# Substitutions in a helical minibinder against a peroxiredoxin

The starting design is a 73-residue helical minibinder directed at a thioredoxin-dependent peroxiredoxin from Pseudomonadota.

Target sequence: MTKSIALPAGKVALDDGTYTDVSVRQGRWLVLYAYPKDSTPGCTQEANDFRDVHDKFLALDTDVFGLSRDSVASHARFRSKQALPFPLISDPEEVLCQHLDLIQEKVLYGKRYLGLVRSTFLFDPTGICRAVWSPVKVKGHAQHVLEKLQQLRHSNA

Starting design: DEEKKLKKLQKVLIKLFEKMVRQHDPKISKKFIKKLLKKLEKHFKKKNPKNIDEYWEIFDDFYMYFLIELEKQ

Backbone model:
Amino acid sequence: MTKSIALPAGKVALDDGTYTDVSVRQGRWLVLYAYPKDSTPGCTQEANDFRDVHDKFLALDTDVFGLSRDSVASHARFRSKQALPFPLISDPEEVLCQHLDLIQEKVLYGKRYLGLVRSTFLFDPTGICRAVWSPVKVKGHAQHVLEKLQQLRHSNA
Amino acid sequence: DEEKKLKKLQKVLIKLFEKMVRQHDPKISKKFIKKLLKKLEKHFKKKNPKNIDEYWEIFDDFYMYFLIELEKQ
């Protein structure tokens, strides 16, 4: 079941300190993958997996953006260290995360905190969500997203 | 053989966790780190993860716990 989720209009901060409006697609698809925290092992592997197939996304007129609540400075370091060819959205205020319903209360040793659910959204060129993975298991995920994109683009041809 | 790989992964992740904690706050006490690592080891045992993704989730959750505990200092 695919529910209709639209990209919110408005500026978001990127790892290089610039701002963009992700709802402006210019005829391109968007993979928006959300992850809990820069530099942790799973988040590093997920980013590297998307990096390793990024050229295939580009060949399908598809942008890849990472999303987490980390700062611009943290994203800059993470992107540089992992040589990521795609931008990372800094959302410390949880504006985009709340819109996408990514924040979940967790309890650990009696402490409550708000965790980000690892998720991926595939938006078409009109900004309409065509596929959602939530929660994401990292192993094999980037390839699965690519395969779904190929399927959807073929069906739209 | 899969169980052996996962036990090795746990050891690697505990060492990485300590490294990341020390990089985050270089002045953090040895006592605090030792207590934190003991809790992490017990948490892995309690959760009994069955695959690499579950190990990573436990790591991420526990790193958030560390950040919360650090604010109490």
């Amino acid at each position: 079941m695919t529910k209709s989720i639209a990209l919110p209009a408005g500026k978001v901060a990127l790892d290089d300190g610039t701002y963009t409006d992700v709802s402006v697609r210019q005829g391109r698809w968007l993979v928006l993958y959300a992850y809990p925290k820069d530099s942790t092992p799973g988040c590093t592997q997920e980013a590297n997996d998307f990096r390793d197939v990024h050229d295939k996304f580009l060949a399908l007129d598809t942008d890849v953006f990472g999303l987490s609540r980390d700062s611009v400075a943290s994203h800059a370091r993470f992107r540089s260290k992992q040589a990521l060819p795609f931008p990372l959205i800094s959302d410390p205020e949880e504006v985009l995360c709340q819109h996408l319903d990514l924040i979940q209360e967790k309890v650990l040793y009696g402490k409550r905190y708000l965790g980000l659910v690892r998720s991926t959204f595939l938006f078409d060129p009109t900004g309409i969500c065509r596929a959602v993975w939530s929660p994401v298991k990292v192993k094999g995920h980037a390839q699965h997203v690519l395969e779904k994109l190929q399927q959807l683009r073929h069906s739209n041809a | 053989d899969e169980e052996k790989k996962l036990k090795k992964l746990q050891k690697v992740l505990i060492k990485l966790f300590e490294k990341m904690v020390r990089q985050h706050d270089p002045k953090i006490s040895k006592k605090f780190i030792k207590k934190l690592l003991k809790k992490l080891e017990k948490h892995f045992k309690k959760k009994n993860p069955k695959n690499i993704d579950e190990y990573w989730e436990i790591f991420d959750d526990f790193y958030m716990y560390f950040l919360i505990e650090l604010e109490k200092q």

Binder helix 3 supplies most of the interface. Its Trp56 and Phe59, with Leu13, Leu16 and Met20 from helix 1, gather around the target's Ser39 to Gly42 segment. Further along, binder Phe62, Met64, Tyr65 and Ile68 cover the target's Leu108, Tyr109, Lys111 and Tyr113, while binder Asp53, Asp60 and Asp61 make polar contacts.

All structures and effects on binding described here are calculated, and only experiments could confirm them. Each mutant is compared with the working design, which is initially the starting sequence.

## D60N+Y63L+M64V

This mutant is predicted to destabilize the complex. Binder Asp60 hydrogen-bonds to target Thr40 and pairs with Arg118, whereas neutral Asn60 bonds to the Gly42 backbone. Leu63 moves from target Lys37 to Thr40, and Val64 leaves Tyr113 for Pro36, Lys37 and Thr40. The binder repositions, pulling Leu13 and Leu16 off target Pro41, so no single substitution can be blamed.

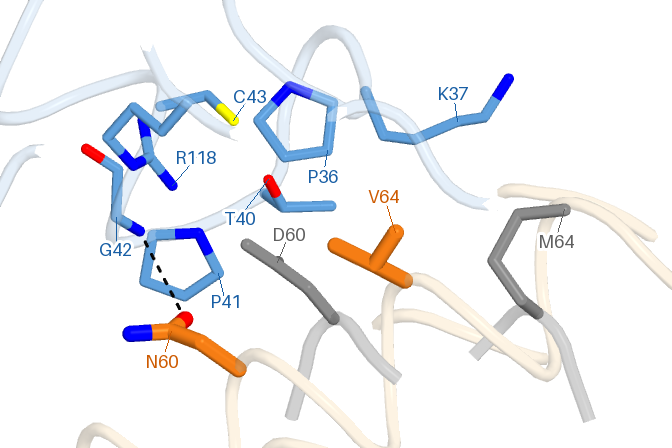
D60N and M64V near target Pro36, Lys37, Thr40 and Arg118, with old side chains gray, new ones orange and target residues blue. In every panel, a dashed line is a polar contact in that particular model; the text goes by what most predictions agree on, which may be fewer bonds.

## W56Y

The calculation favors W56Y, and it enters the working design. Like the tryptophan, Tyr56 lies against target Pro41, Gly42 and Val138, but it does not reach Gln45. Binder Asp60 gains contact with target Pro36, while binder His43 loses Leu108. The smaller ring may let helix 3 settle more comfortably.

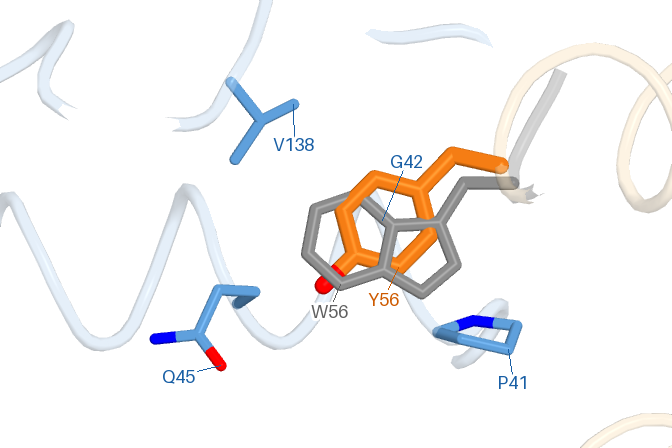
W56Y beside target Pro41, Gly42, Gln45 and Val138.

## M64V

On its own, M64V is disfavored and is set aside. Both side chains touch target Tyr113, so the contacts offer no clear explanation. Valine is shorter and less suited to a helix than methionine, which may matter in this setting.

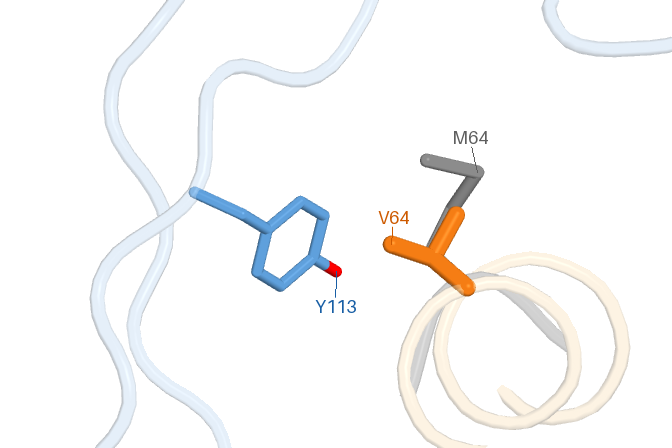
M64V next to target Tyr113.

## M20W

M20W is predicted to destabilize the complex severely. Binder Met20 rests on target Ser39 and Thr40, but Trp20 meets Lys37 instead, and binder Leu16 loses Pro41. The rigid indole is probably too bulky to fit against this loop.

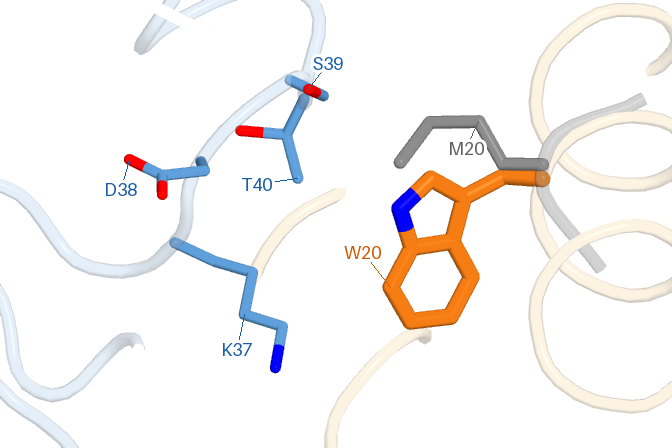
M20W along the target loop from Lys37 to Thr40.

## D53Q+D61N

The calculation disfavors this pair. Binder Asp53 hydrogen-bonds to the backbone of target Val138 and Lys139, while Gln53 merely leans on Lys139. Binder Asp61 has a salt bridge to target Lys106 and a hydrogen bond to Tyr113, which Asn61 exchanges for a faint contact with Leu108. New bonds from binder Asp60 to the target's Gly42 and Cys43 backbone apparently do not compensate.

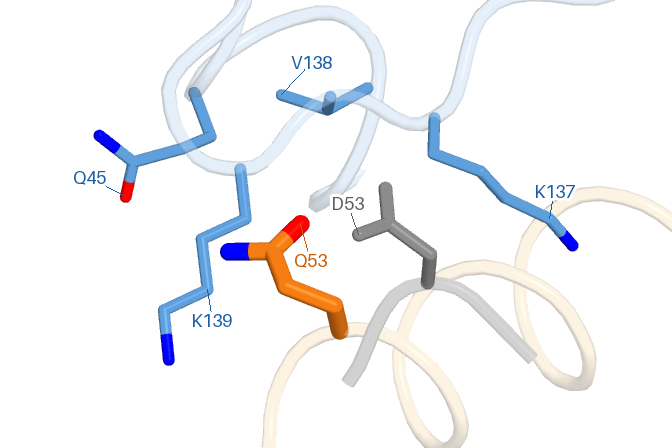
D53Q with target Gln45, Lys137, Val138 and Lys139.

## D53Y+E57G+D61Y

This combination is strongly disfavored. Binder Tyr53 spreads over target Gln45, Val138 and Lys139 without the aspartate's backbone bonds. Tyr61 reaches target Leu108 and Tyr109 but gives up the Lys106 salt bridge. Glu57 only grazes target Lys106, so Gly57 forfeits little contact, although glycine may loosen the helix. Added aromatic surface seems a poor replacement for these polar anchors.

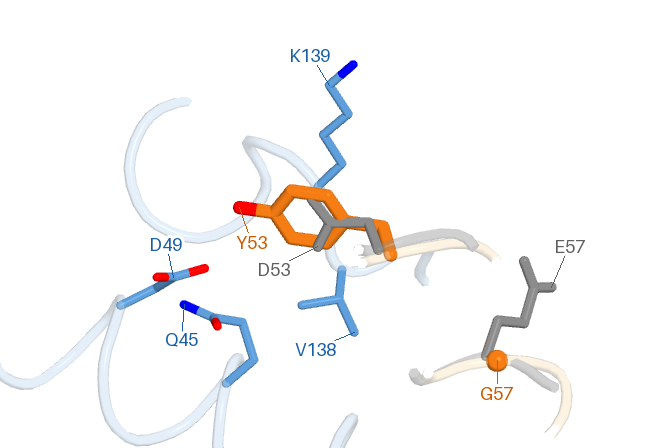
D53Y and E57G near target Gln45, Asp49, Val138 and Lys139, with the old binder superimposed on the new pose.

## D53M+D61E

Together these substitutions are predicted to destabilize the complex. Binder Met53 touches target Gln45 and Val138 but makes neither backbone bond. Glu61 keeps its negative charge yet lies against target Leu108, no longer engaging Lys106 or Tyr113. This suggests that aspartate's short reach matters along with its charge, though the two substitutions cannot be separated.

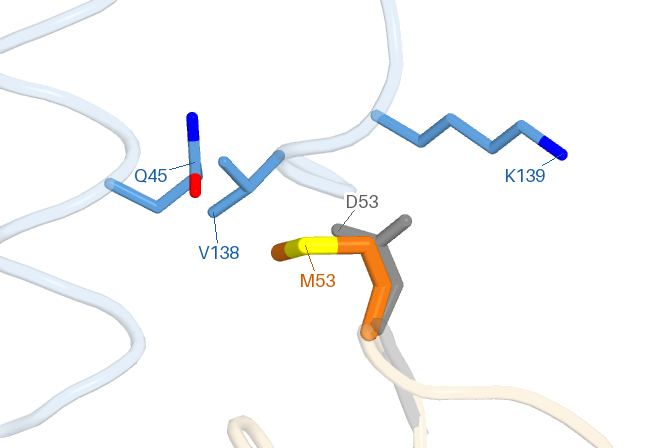
D53M near target Gln45, Val138 and Lys139, with the old binder superimposed on the new pose.

## D60T

D60T leaves predicted stability essentially unchanged, and the working design retains aspartate. Binder Thr60 stays against target Pro36 while losing the Thr40 hydrogen bond and the Arg118 salt bridge. Those interactions may contribute little overall, perhaps because they barely repay the cost of stripping water from a carboxylate.

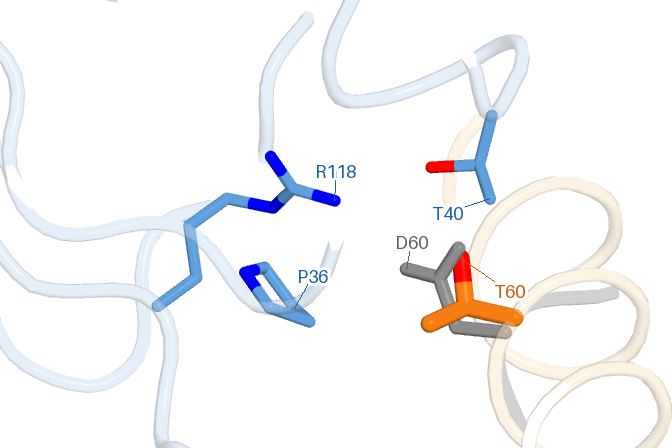
D60T among target Pro36, Thr40 and Arg118.

## D60Y+D61F

A large destabilization is predicted for this mutant. Binder Tyr60 lies on target Pro36 and Lys37, Phe61 only brushes Leu108, and the polar bonds of both aspartates disappear. Since threonine is tolerated at position 60, the likelier causes are excess bulk there, the loss of Asp61, or both.

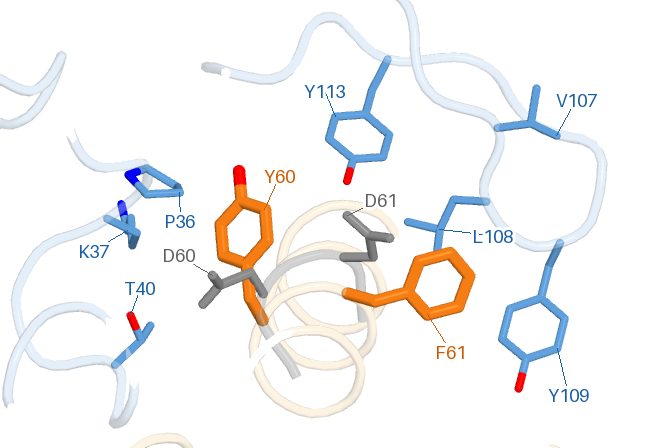
D60Y and D61F with target Pro36, Lys37, Thr40, Leu108, Tyr109 and Tyr113.

## E57Q+I68E

The calculation weighs heavily against this pair. Binder Gln57 keeps the glutamate's marginal contact with target Lys106. The bigger structural change is at position 68, where isoleucine covers target Lys111 and Tyr113 but glutamate just skims Arg112 and Tyr113. Despite its basic residues, this patch appears to prefer a nonpolar partner.

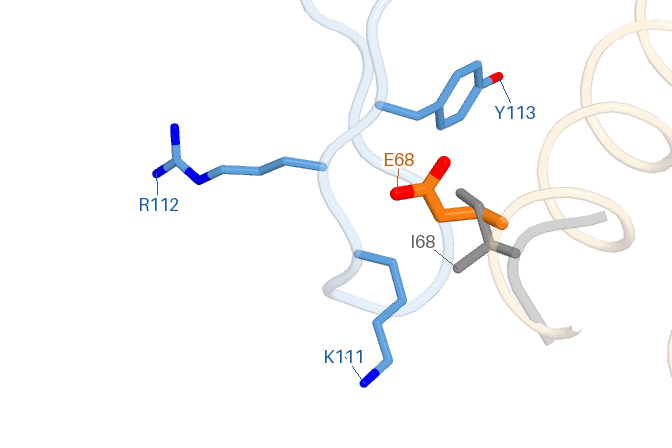
I68E beside target Lys111, Arg112 and Tyr113.

## I52V+K72M

This mutant is disfavored. Binder Met72 replaces a like-charge approach to target Lys111 with nonpolar contact, which ought to help. However, the shorter Val52 loses the isoleucine's hold on target Lys139, and binder Tyr56 and Asp60 slip off Val138 and Pro36. Those losses may outweigh any relief from repulsion.

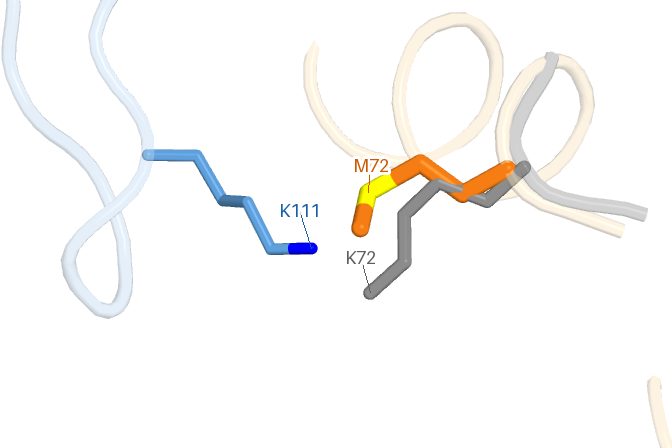
K72M next to target Lys111.

## L16Q+D53E+E69D

The three substitutions are predicted to destabilize the complex. Polar Gln16 gives up the leucine's close fit on target Pro41, and Glu53 touches Lys139 without the aspartate's backbone bonds. Binder Asp69 preserves the glutamate's salt bridge to target Lys111, but binder Asp61 loses Lys106. As at position 61, glutamate fails to reproduce the contacts of aspartate.

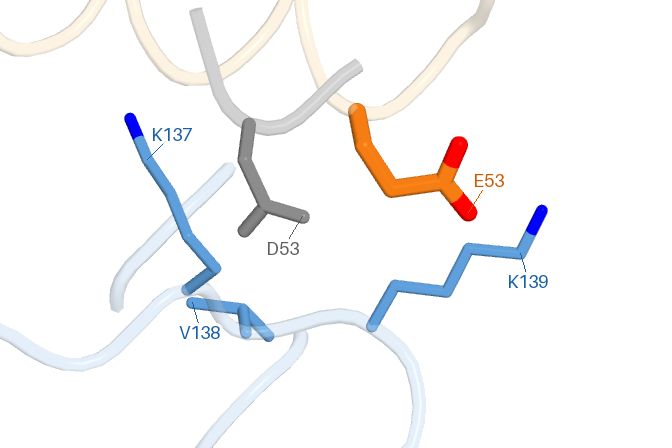
D53E with target Lys137, Val138 and Lys139.

## L16I+M20L

This pair is predicted to stabilize the complex, and both substitutions join W56Y in the working design. The partners stay the same, with binder Ile16 on target Pro41 and binder Leu20 on Ser39 and Thr40. Binder Lys39 also comes to rest against target Tyr109. Branched, less flexible side chains may fit the loop more snugly, though neither is tested alone.

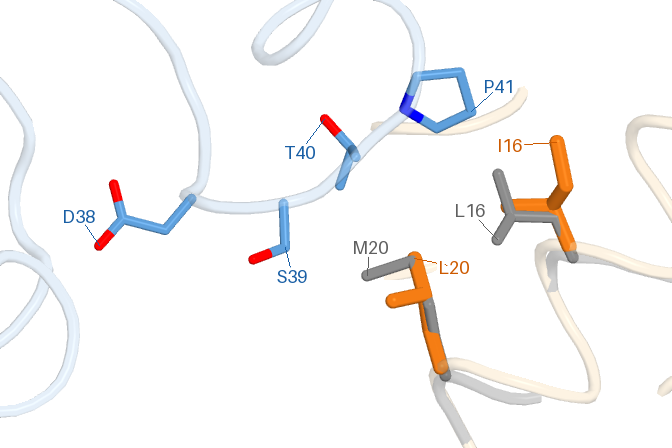
L16I and M20L along the target segment from Asp38 to Pro41.

## N51D

The calculation is indifferent to N51D, which is not adopted. Position 51 sits in a binder loop, and neither residue makes lasting contact with the target. The added charge presumably faces solvent.

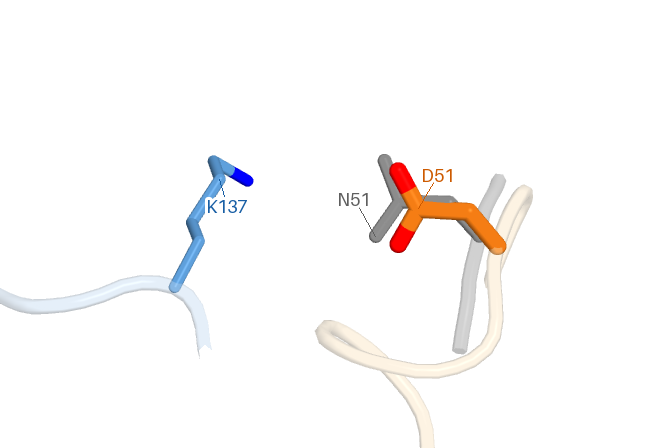
N51D with target Lys137.

## F59H

F59H is sharply disfavored. Binder Phe59 spans target Thr40 and Pro41, whereas His59 retains only Pro41. Farther away, binder Lys39 loses its packing against target Tyr109, and binder His43 loses a hydrogen bond to the same residue. The smaller, more polar ring seems unable to fill this central hydrophobic position.

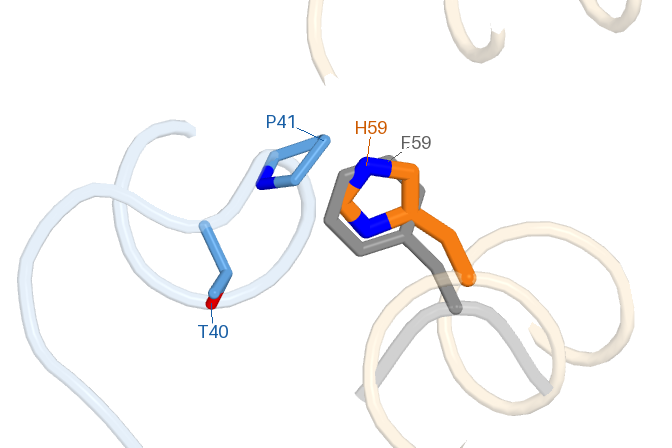
F59H against target Thr40 and Pro41.

## H43L+M64V+Y65L

The calculation favors this triple mutant, which becomes the working design. Binder Leu43 trades the histidine's hydrogen bond to target Tyr109 for nonpolar contact with Leu108. Leu65 keeps the tyrosine's contact with target Leu108 and swaps Tyr109 for Lys111 and Tyr113, while Val64 remains on Tyr113.

Binder Phe62 now also reaches target Leu108, binder Lys39 makes a backbone hydrogen bond with Tyr109, and binder Lys72 no longer crowds Lys111. A better hydrophobic cluster around Leu108 is a plausible explanation. Because M64V is disfavored alone, it may depend on its new neighbors or simply be a cost they outweigh.

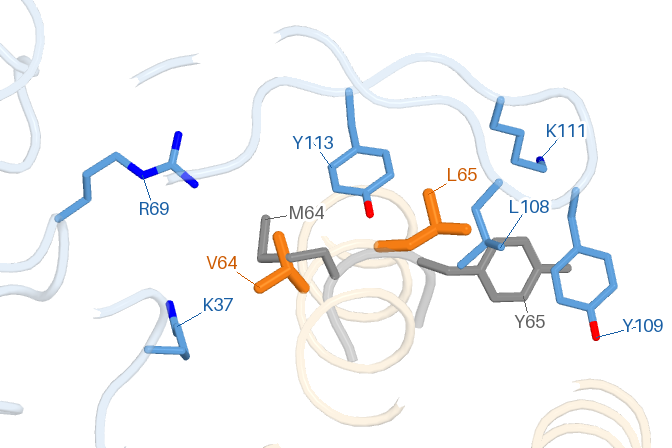
Y65L and M64V with target Lys37, Arg69, Leu108, Tyr109, Lys111 and Tyr113.

## L37M+L43E+Y56K

This mutant is predicted to destabilize the complex substantially and is not kept. Binder position 37 stays clear of the target, and Glu43 holds Leu108 while adding a bond to the Tyr109 backbone. Lys56, however, loses the tyrosine's contacts with target Pro41, Gly42 and Val138. The binder shifts, with Leu13 and Ile16 leaving target Pro41. Removing the ring at position 56 is the likeliest cause, though it is not isolated.

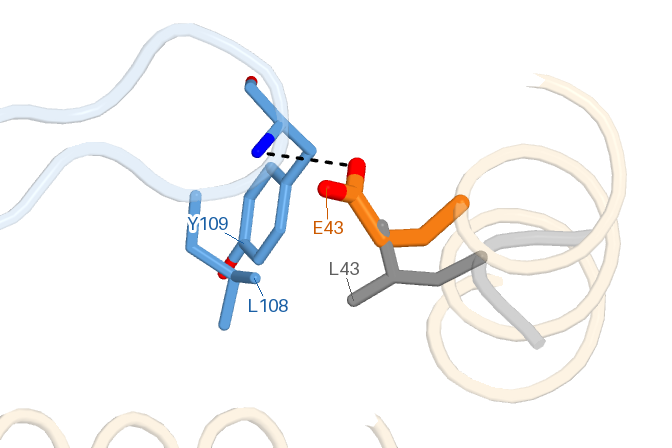
L43E beside target Leu108 and Tyr109.

## The final design

The best design carries L16I+M20L+H43L+W56Y+M64V+Y65L. The calculation favors it over the starting design by a wide margin and models its interface with confidence.

Final design: DEEKKLKKLQKVLIKIFEKLVRQHDPKISKKFIKKLLKKLEKLFKKKNPKNIDEYYEIFDDFYVLFLIELEKQ

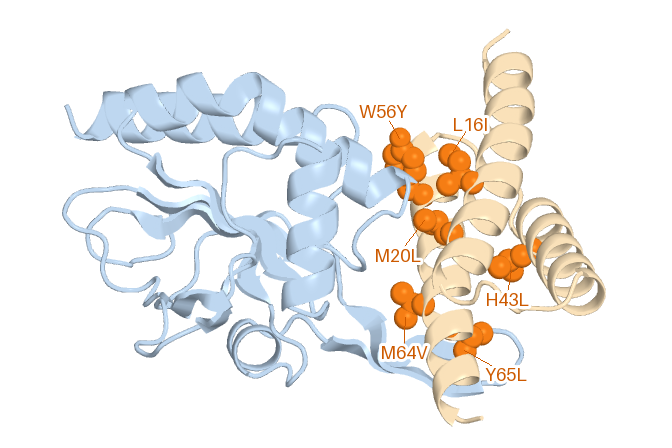
The whole final complex, with the target pale blue, the binder pale orange and side chains that differ from the start as orange spheres.

## What this target wants from a binder

The predictions favor a close hydrophobic fit around target Ser39 to Gly42. That means medium aliphatic side chains at binder positions 13, 16 and 20, phenylalanine at 59, and an aromatic ring at 56, where tyrosine is preferred to tryptophan. A second nonpolar patch, around target Leu108 and Tyr113, suits binder Leu43, Phe62, Leu65 and Ile68, with valine at 64 favored only in combination.

Short acidic side chains appear to anchor the edges: binder Asp53 on the backbone of target Val138 and Lys139, and binder Asp61 at Lys106. Every mutant replacing either is disfavored, although each carries other substitutions too. Binder position 60 accepts threonine as well as aspartate, and position 51 accepts an added negative charge.

The calculations argue against tryptophan at binder position 20 and histidine at 59. With less certainty, they also discourage aromatic rings at 53, 60 and 61, and polar or charged side chains at 16, 56 and 68.